# Substitutions in a minibinder against a Tll0287-like protein

The target is a Tll0287-like domain-containing protein from Bacteroidota.

Target sequence: MKRLVMVLFFVALICSCNSKKTLQSYSQLDTTYISRGNAIAKLSFETLSGELQKALQNGGIDSALQYCNLRAYPITDSLSIAHRASIKRVSTKVRNPRNKADELATFMAKGFGIDVSEGTAITPKLVLKDDSVLFFKPIITQPLCLTCHGTPGKEVAFSTDSTIQKLYPRDKAVGYKNNEVRGVWRIAFKVR

Starting binder, the first working design: QEEEEEEEERRRRNFDEEDALKEFKKLKKKGKFEEVEELIERMRRAGVPEQMLRNFEIYARLQ

Co-folded model of the target and the binder:
Amino acid sequence: MKRLVMVLFFVALICSCNSKKTLQSYSQLDTTYISRGNAIAKLSFETLSGELQKALQNGGIDSALQYCNLRAYPITDSLSIAHRASIKRVSTKVRNPRNKADELATFMAKGFGIDVSEGTAITPKLVLKDDSVLFFKPIITQPLCLTCHGTPGKEVAFSTDSTIQKLYPRDKAVGYKNNEVRGVWRIAFKVR
Amino acid sequence: QEEEEEEEERRRRNFDEEDALKEFKKLKKKGKFEEVEELIERMRRAGVPEQMLRNFEIYARLQ
């Protein structure tokens, strides 16, 4: 009887230790994946913005609008390979249907929207799902974004809106205000 | 069909996802993890669909 009680007690202690290891593992993963996600989002934004500026300089707003449809994916695909991550920009109001946010990304965008409306510090979020770590970071409009994403007849010129409708007949990505969550970075890392 | 629409409208009247998410974020900011779990259970007892609750459960665990 004493030995059986001792064995059961040691098994309980082992289970408790496993819980602590799990918590430490998540804490380490959070630090690593936040840093990686922020770095990837920054580099991806800078690369895409640089190419968008070139398109704008070379062919005006029409060229920039074509860039969003045709050229952004080769760049994000290259960056995804280089960083061993799935890099996507998703939204609930899309210009390209391929960028439609799923239910979880939509929920995250709502949470970021509350942070913006309340003036709360905005921090990236990590979600562990299906053996992947999902990094979410908001895409927030700035005044320059409104040239193509603002209100038709206000920030979006009628000629620009005409081009949008020609290139993207199902466009939903207008009517944004400055400092509004337009979408989220969704960066997925496989967990080994 | 009318009964399903009326029940769905009643559920929406009893649950505001944005207000619930605001309360969630306040509790998490204060570090009140047990009250976050209590809020999830209150939403479950109030009949919030499990599909919506899964997102709140995910959100509670990470932040």
């Amino acid at each position: 009887m004493k030995r059986l009680v001792m064995v059961l007690f040691f098994v309980a202690l082992i289970c408790s230790c496993n819980s602590k290891k799990t918590l430490q593992s998540y804490s380490q993963l959070d630090t690593t994946y936040i840093s990686r996600g922020n770095a990837i989002a920054k580099l991806s934004f800078e690369t895409l913005s640089g190419e968008l500026q070139k398109a704008l300089q070379n062919g005006g707003i029409d060229s920039a609008l074509q860039y969003c449809n045709l050229r952004a994916y080769p760049i994000t695909d290259s960056l995804s390979i280089a960083h061993r991550a799935s890099i996507k920009r998703v939204s609930t109001k899309v210009r390209n249907p391929r960028n439609k946010a799923d239910e979880l990304a939509t929920f995250m965008a709502k949470g970021f929207g509350i942070d913006v409306s309340e003036g709360t510090a905005i921090t990236p979020k990590l979600v562990l799902k299906d053996d992947s770590v999902l990094f979410f970071k908001p895409i927030i409009t700035q005044p320059l974004c409104l040239t193509c994403h603002g209100t038709p007849g206000k920030e979006v010129a009628f000629s620009t809106d005409s081009t949008i409708q020609k290139l993207y007949p199902r466009d939903k990505a207008v009517g944004y205000k400055n400092n509004e969550v337009r979408g989220v970075w969704r960066i997925a890392f496989k967990v080994r | 069909q009318e009964e399903e629409e009326e029940e769905e409208e009643r559920r929406r009247r009893n649950f505001d996802e944005e207000d619930a998410l605001k309360e969630f974020k306040k509790l998490k900011k204060k570090g009140k993890f047990e009250e976050v779990e209590e809020l999830i259970e209150r939403m479950r007892r109030a009949g919030v669909p499990e599909q919506m609750l899964r997102n709140f459960e995910i959100y509670a665990r990470l932040q």

All structures and outcomes here come from computation, not from experiment.

## Trial 1: K22E

Binder K22, in helix 2, rests against target I114. With K22E, the complex is predicted to be more loosely bound, and the starting design stays. The variant cannot be placed reliably on the target. One possible reason is that glutamate brings negative charge toward the target's acidic D115 and E118.

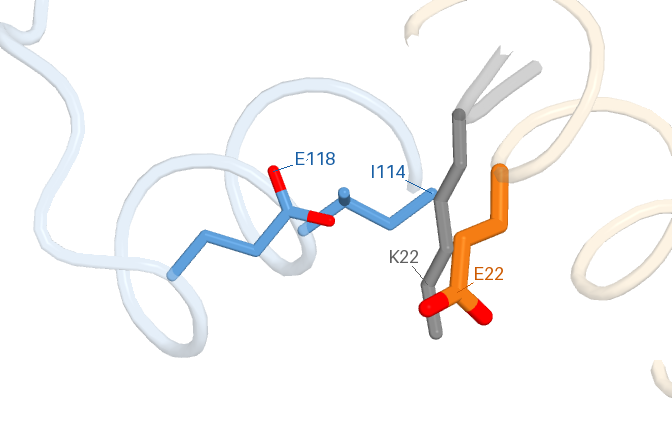
K22E near target I114 and E118, with the old side chain in gray, the new one in orange and target residues in blue. Only one of the repeated predictions is pictured each time, with dashes for its possible hydrogen bonds; only those that persist from model to model count as bonds in the text.

## Trial 2: N55L

Binder N55, in helix 4, lies against target F107. After N55L, predicted affinity increases, and this variant becomes the working design. The binder shifts, L55 reaches target E103 and L104 as well as F107, and binder E17 gains packing against target K110. Leucine is about the size of asparagine but nonpolar, which probably suits the hydrophobic surface of L104 and F107.

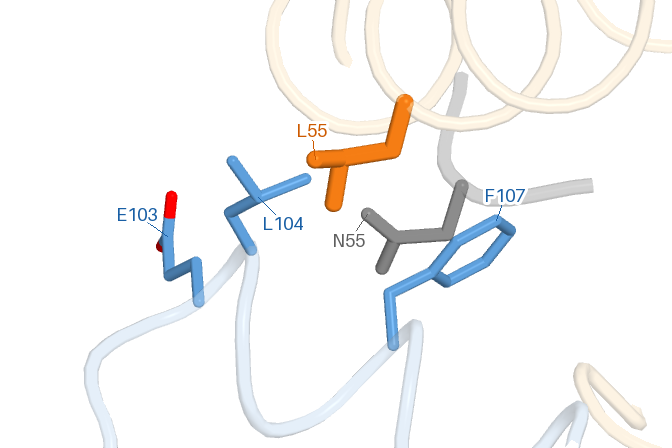
N55L with target E103, L104 and F107.

## Trial 3: E17L/Y59W

Binder E17, in helix 2, touches target F107 and K110 and forms a salt bridge with the latter. Binder Y59, in helix 4, sits against target F107, M108 and G111. E17L/Y59W is predicted to be highly detrimental to binding and is dropped. No dependable bound arrangement emerges. Leucine cannot form the salt bridge, and tryptophan may be too bulky, but their effects cannot be separated here.

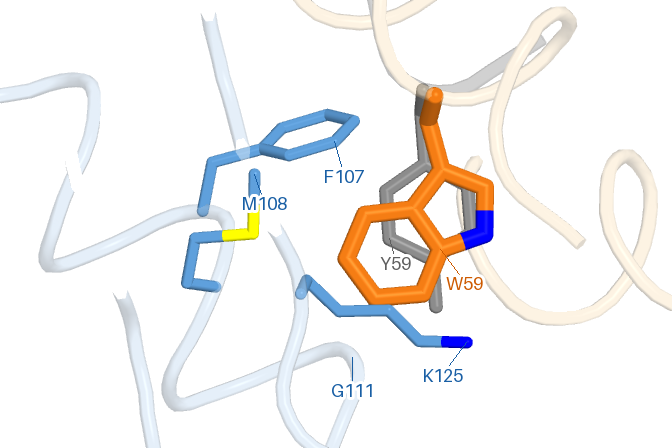
Y59W with target F107, M108, G111 and K125.

## Trial 4: L21V

Binder L21, in helix 2, nestles among target F107, K110 and I114. With L21V, the modelled complex is far more loosely bound, so leucine stays. The variant's position on the target is uncertain. Valine is also hydrophobic, but it is shorter and less favorable in helices, so it may fail to span this patch.

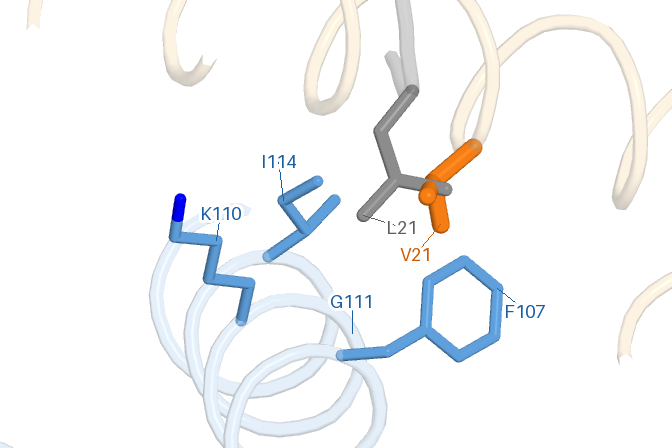
L21V with target F107, K110, G111 and I114.

## Trial 5: E37F

Binder E37, in helix 3, has no consistent contact with the target. After E37F, predicted affinity falls sharply, and the substitution is discarded. The model finds no convincing placement for the binder, and the contacts do not explain why.

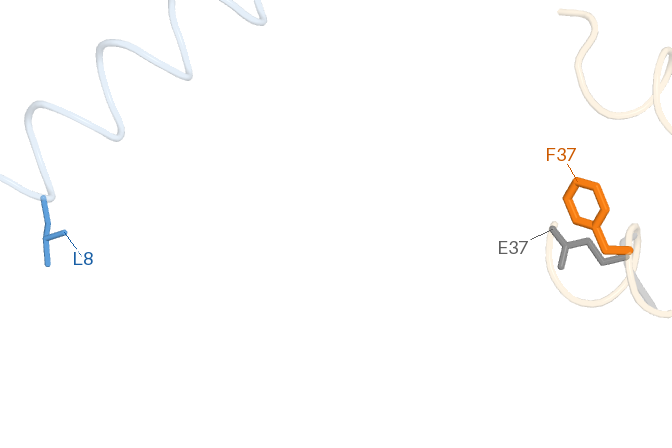
E37F with target L8.

## Trial 6: K25L/E34H

Binder K25, in helix 2, leans on target I114 and forms a salt bridge with target D115. Binder E34, in helix 3, makes no lasting target contact. K25L/E34H is expected to be detrimental to binding, and neither change is kept.

L25 still touches I114, and H34 gains no partner. The binder moves, and its E17 loses packing against target K110. The missing bridge to D115 is a plausible cause, although E34H may contribute.

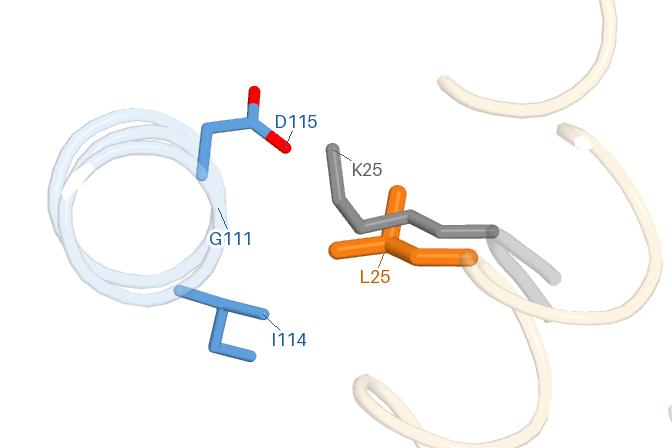
K25L with target G111, I114 and D115.

## Trial 7: Q63K

Q63, at the binder's C-terminus, only grazes target K125. With Q63K, the predicted complex is about as tightly bound as before, so the working design is unchanged. The binder shifts, and K63 forms a salt bridge with target D30. A bridge at a mobile chain end may add little, since water competes for both charges.

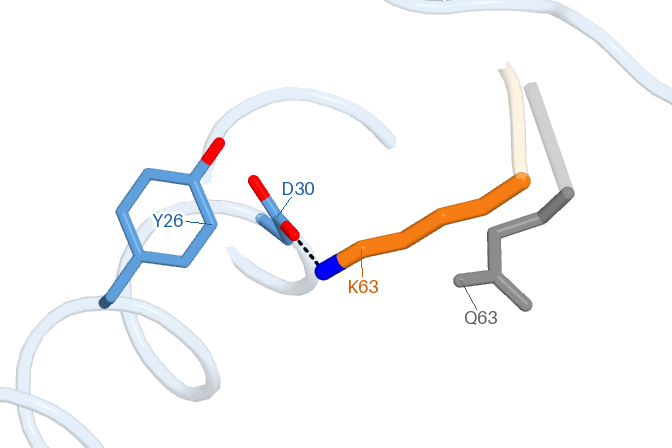
Q63K with target Y26 and D30.

## Trial 8: E17I

Binder E17 lies against target F107 and pairs its charge with target K110. After E17I, computed affinity decreases, and glutamate is retained. The binder repositions, leaving I17 just brushing F107 and out of contact with K110. A short, uncharged side chain apparently cannot replace the salt bridge, which the variant containing E17L also gave up.

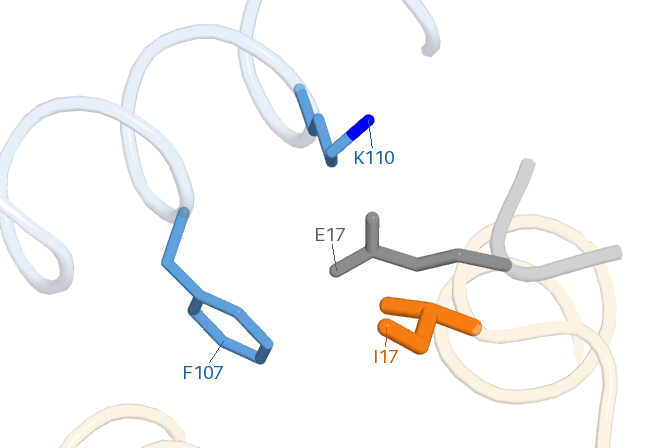
E17I with target F107 and K110.

## Trial 9: F33L

Binder F33, in helix 3, does not steadily engage the target. F33L is predicted to be beneficial for binding and joins N55L in the working design. L33 makes no steady contact either, though the binder settles differently on the target. The contacts leave the gain unexplained, and it may be an indirect effect of how the binder's helices fit together.

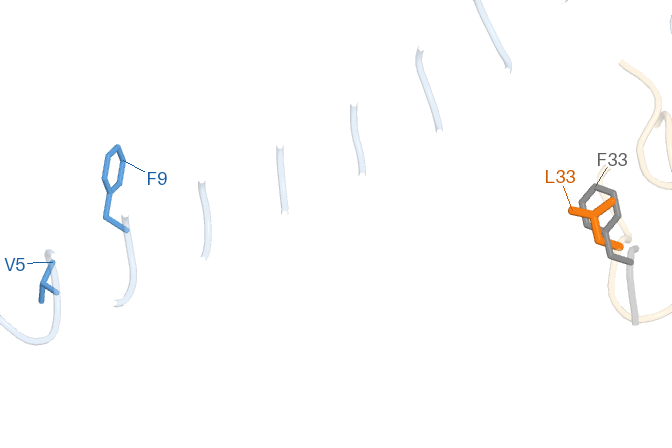
F33L with target V5 and F9.

## Trial 10: L62E/Q63E

In the binder's C-terminal tail, L62 rests on target M108 and K125, while Q63 skims K125. With L62E/Q63E, the modelled complex is much more loosely bound, and the pair is rejected.

E62 still touches K125, but it leaves M108 and lies near the like charge of target D30. E63 has no steady partner. As the binder shifts, its Y59 gains hydrogen bonds to the backbone of target G111 and F112, plus packing against F112. However, binder L21 loses target K110, binder K25 comes off target I114, and binder Q51 loses its hydrogen bond to target E103. Charge repulsion and lost hydrophobic packing probably outweigh the gains, though neither substitution is tested alone.

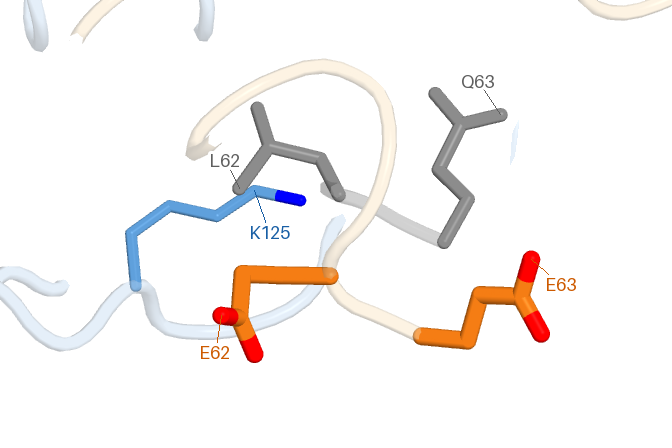
L62E/Q63E with target K125, the old binder overlaid on the new pose.

## Trial 11: K25Y

Binder K25 bridges to target D115 while lying against target I114. After K25Y, predicted affinity drops steeply, so lysine stays. The variant has no well-defined position on the target. Like leucine earlier, tyrosine removes the positive charge facing D115, and its rigid ring may also be hard to accommodate.

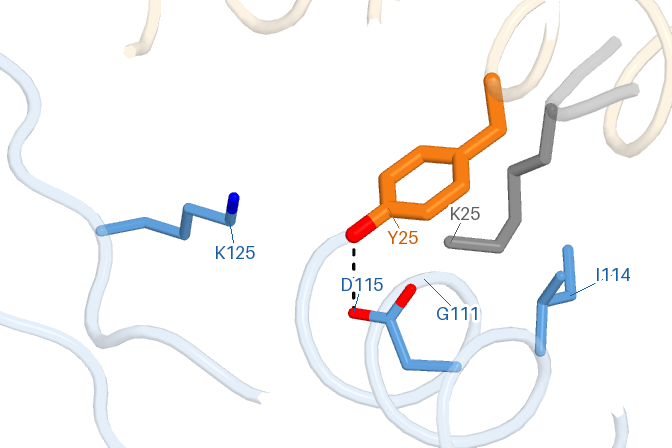
K25Y with target G111, I114, D115 and K125.

## Trial 12: Y59E

Binder Y59 covers target F107, M108 and G111. Y59E is expected to be strongly detrimental to binding and is not adopted. In the shifted complex, E59 keeps only F107, and binder I58 loses target L104. Glycine has no side chain, so G111 probably leaves a shallow hollow that a ring can cover and a small, charged group fills poorly.

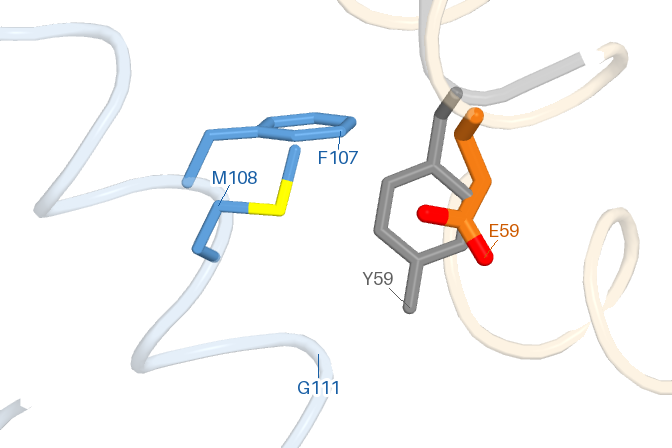
Y59E with target F107, M108 and G111.

## Trial 13: F24M/K29R

Both positions are in binder helix 2, where F24 has no stable target contact and K29 lightly touches target T120. With F24M/K29R, the predicted complex is far more tightly bound, and both enter the working design alongside N55L and F33L.

R29 forms a salt bridge with target E118, while M24 still has no steady target partner. Arginine's longer reach and broad charged tip may suit this acidic edge. Methionine could also alter the binder's internal packing, so the gain belongs to the pair.

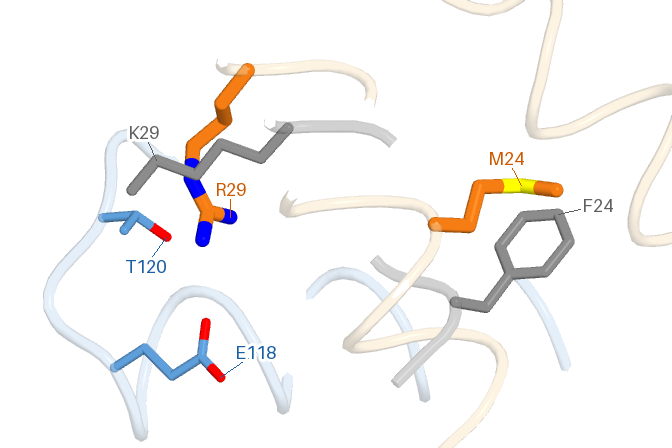
F24M/K29R with target E118 and T120.

## Trial 14: K22R

Binder K22 lies alongside target I114. After K22R, predicted affinity stays about the same, and the working design keeps lysine. R22 retains I114 and adds a hydrogen bond to target S117 and a salt bridge to target E118. These may add little because binder R29 already pairs with E118. Together with K22E, this suggests that the sign of the charge matters more than which basic residue supplies it.

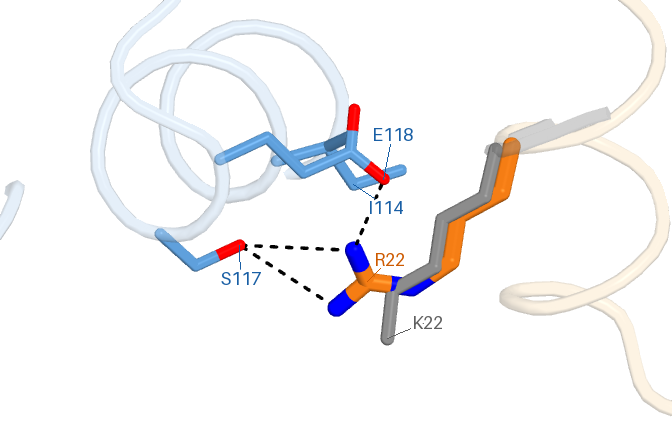
K22R with target I114, S117 and E118.

## Trial 15: E17W

Binder E17 contacts target F107 and holds a salt bridge to target K110. E17W is predicted to be detrimental to binding, so glutamate remains. W17 touches both target residues but cannot form the bridge. Every replacement tried here removes the negative charge, which suggests that packing alone is not enough.

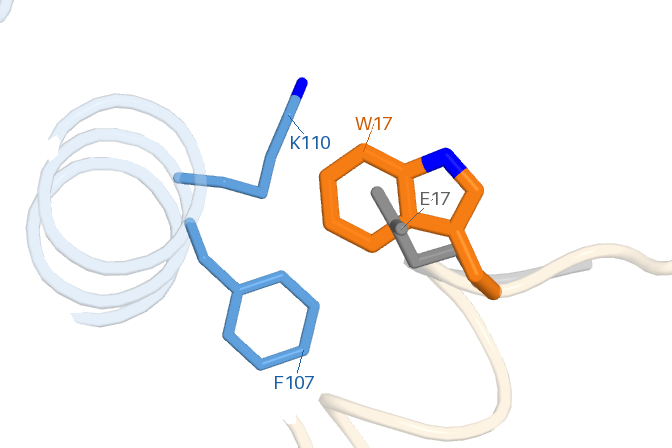
E17W with target F107 and K110.

## The resulting design

The best design overall carries F24M/K29R/F33L/N55L. It has a confidently modelled interface and is predicted to bind far better than the starting design.

Final sequence: QEEEEEEEERRRRNFDEEDALKEMKKLKRKGKLEEVEELIERMRRAGVPEQMLRLFEIYARLQ

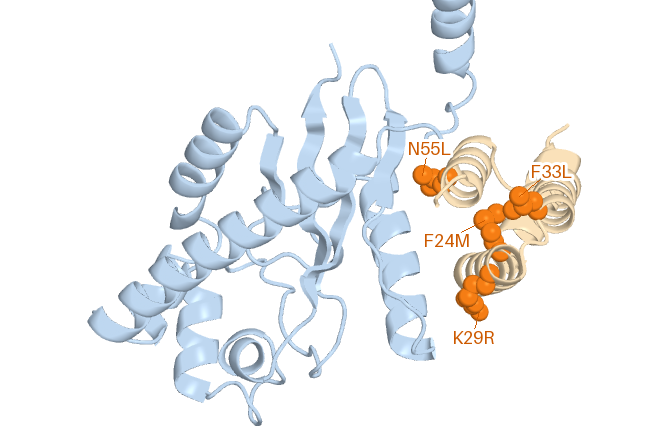
The whole final complex, with the target in pale blue, the binder in pale orange and side chains that differ from the start as orange spheres.

## What this target wants from a binder

The predictions favor hydrophobic coverage of the target helix bearing L104, F107, M108, G111 and I114. Binder helix 2 supplies L21, where leucine is much preferred to valine. Helix 4 supplies L55, F56, I58 and Y59, with leucine favored over asparagine at 55 and tyrosine over glutamate at 59. Binder L62 extends this coverage to target M108.

Around that core, the predictions favor complementary charges: glutamate at binder 17 for target K110, lysine at binder 25 for target D115, and lysine or arginine at binder 22. Arginine at binder 29 reaches target E118, though its predicted benefit is seen only together with M24. Away from the interface, leucine is favored at binder 33 and phenylalanine disfavored at binder 37.

The changes to avoid, by these predictions, are shortening L21, replacing E17 or K25 with hydrophobic residues, and placing acids at binder 22, 59, or 62 and 63 together. An extra salt bridge does not by itself guarantee stronger predicted binding.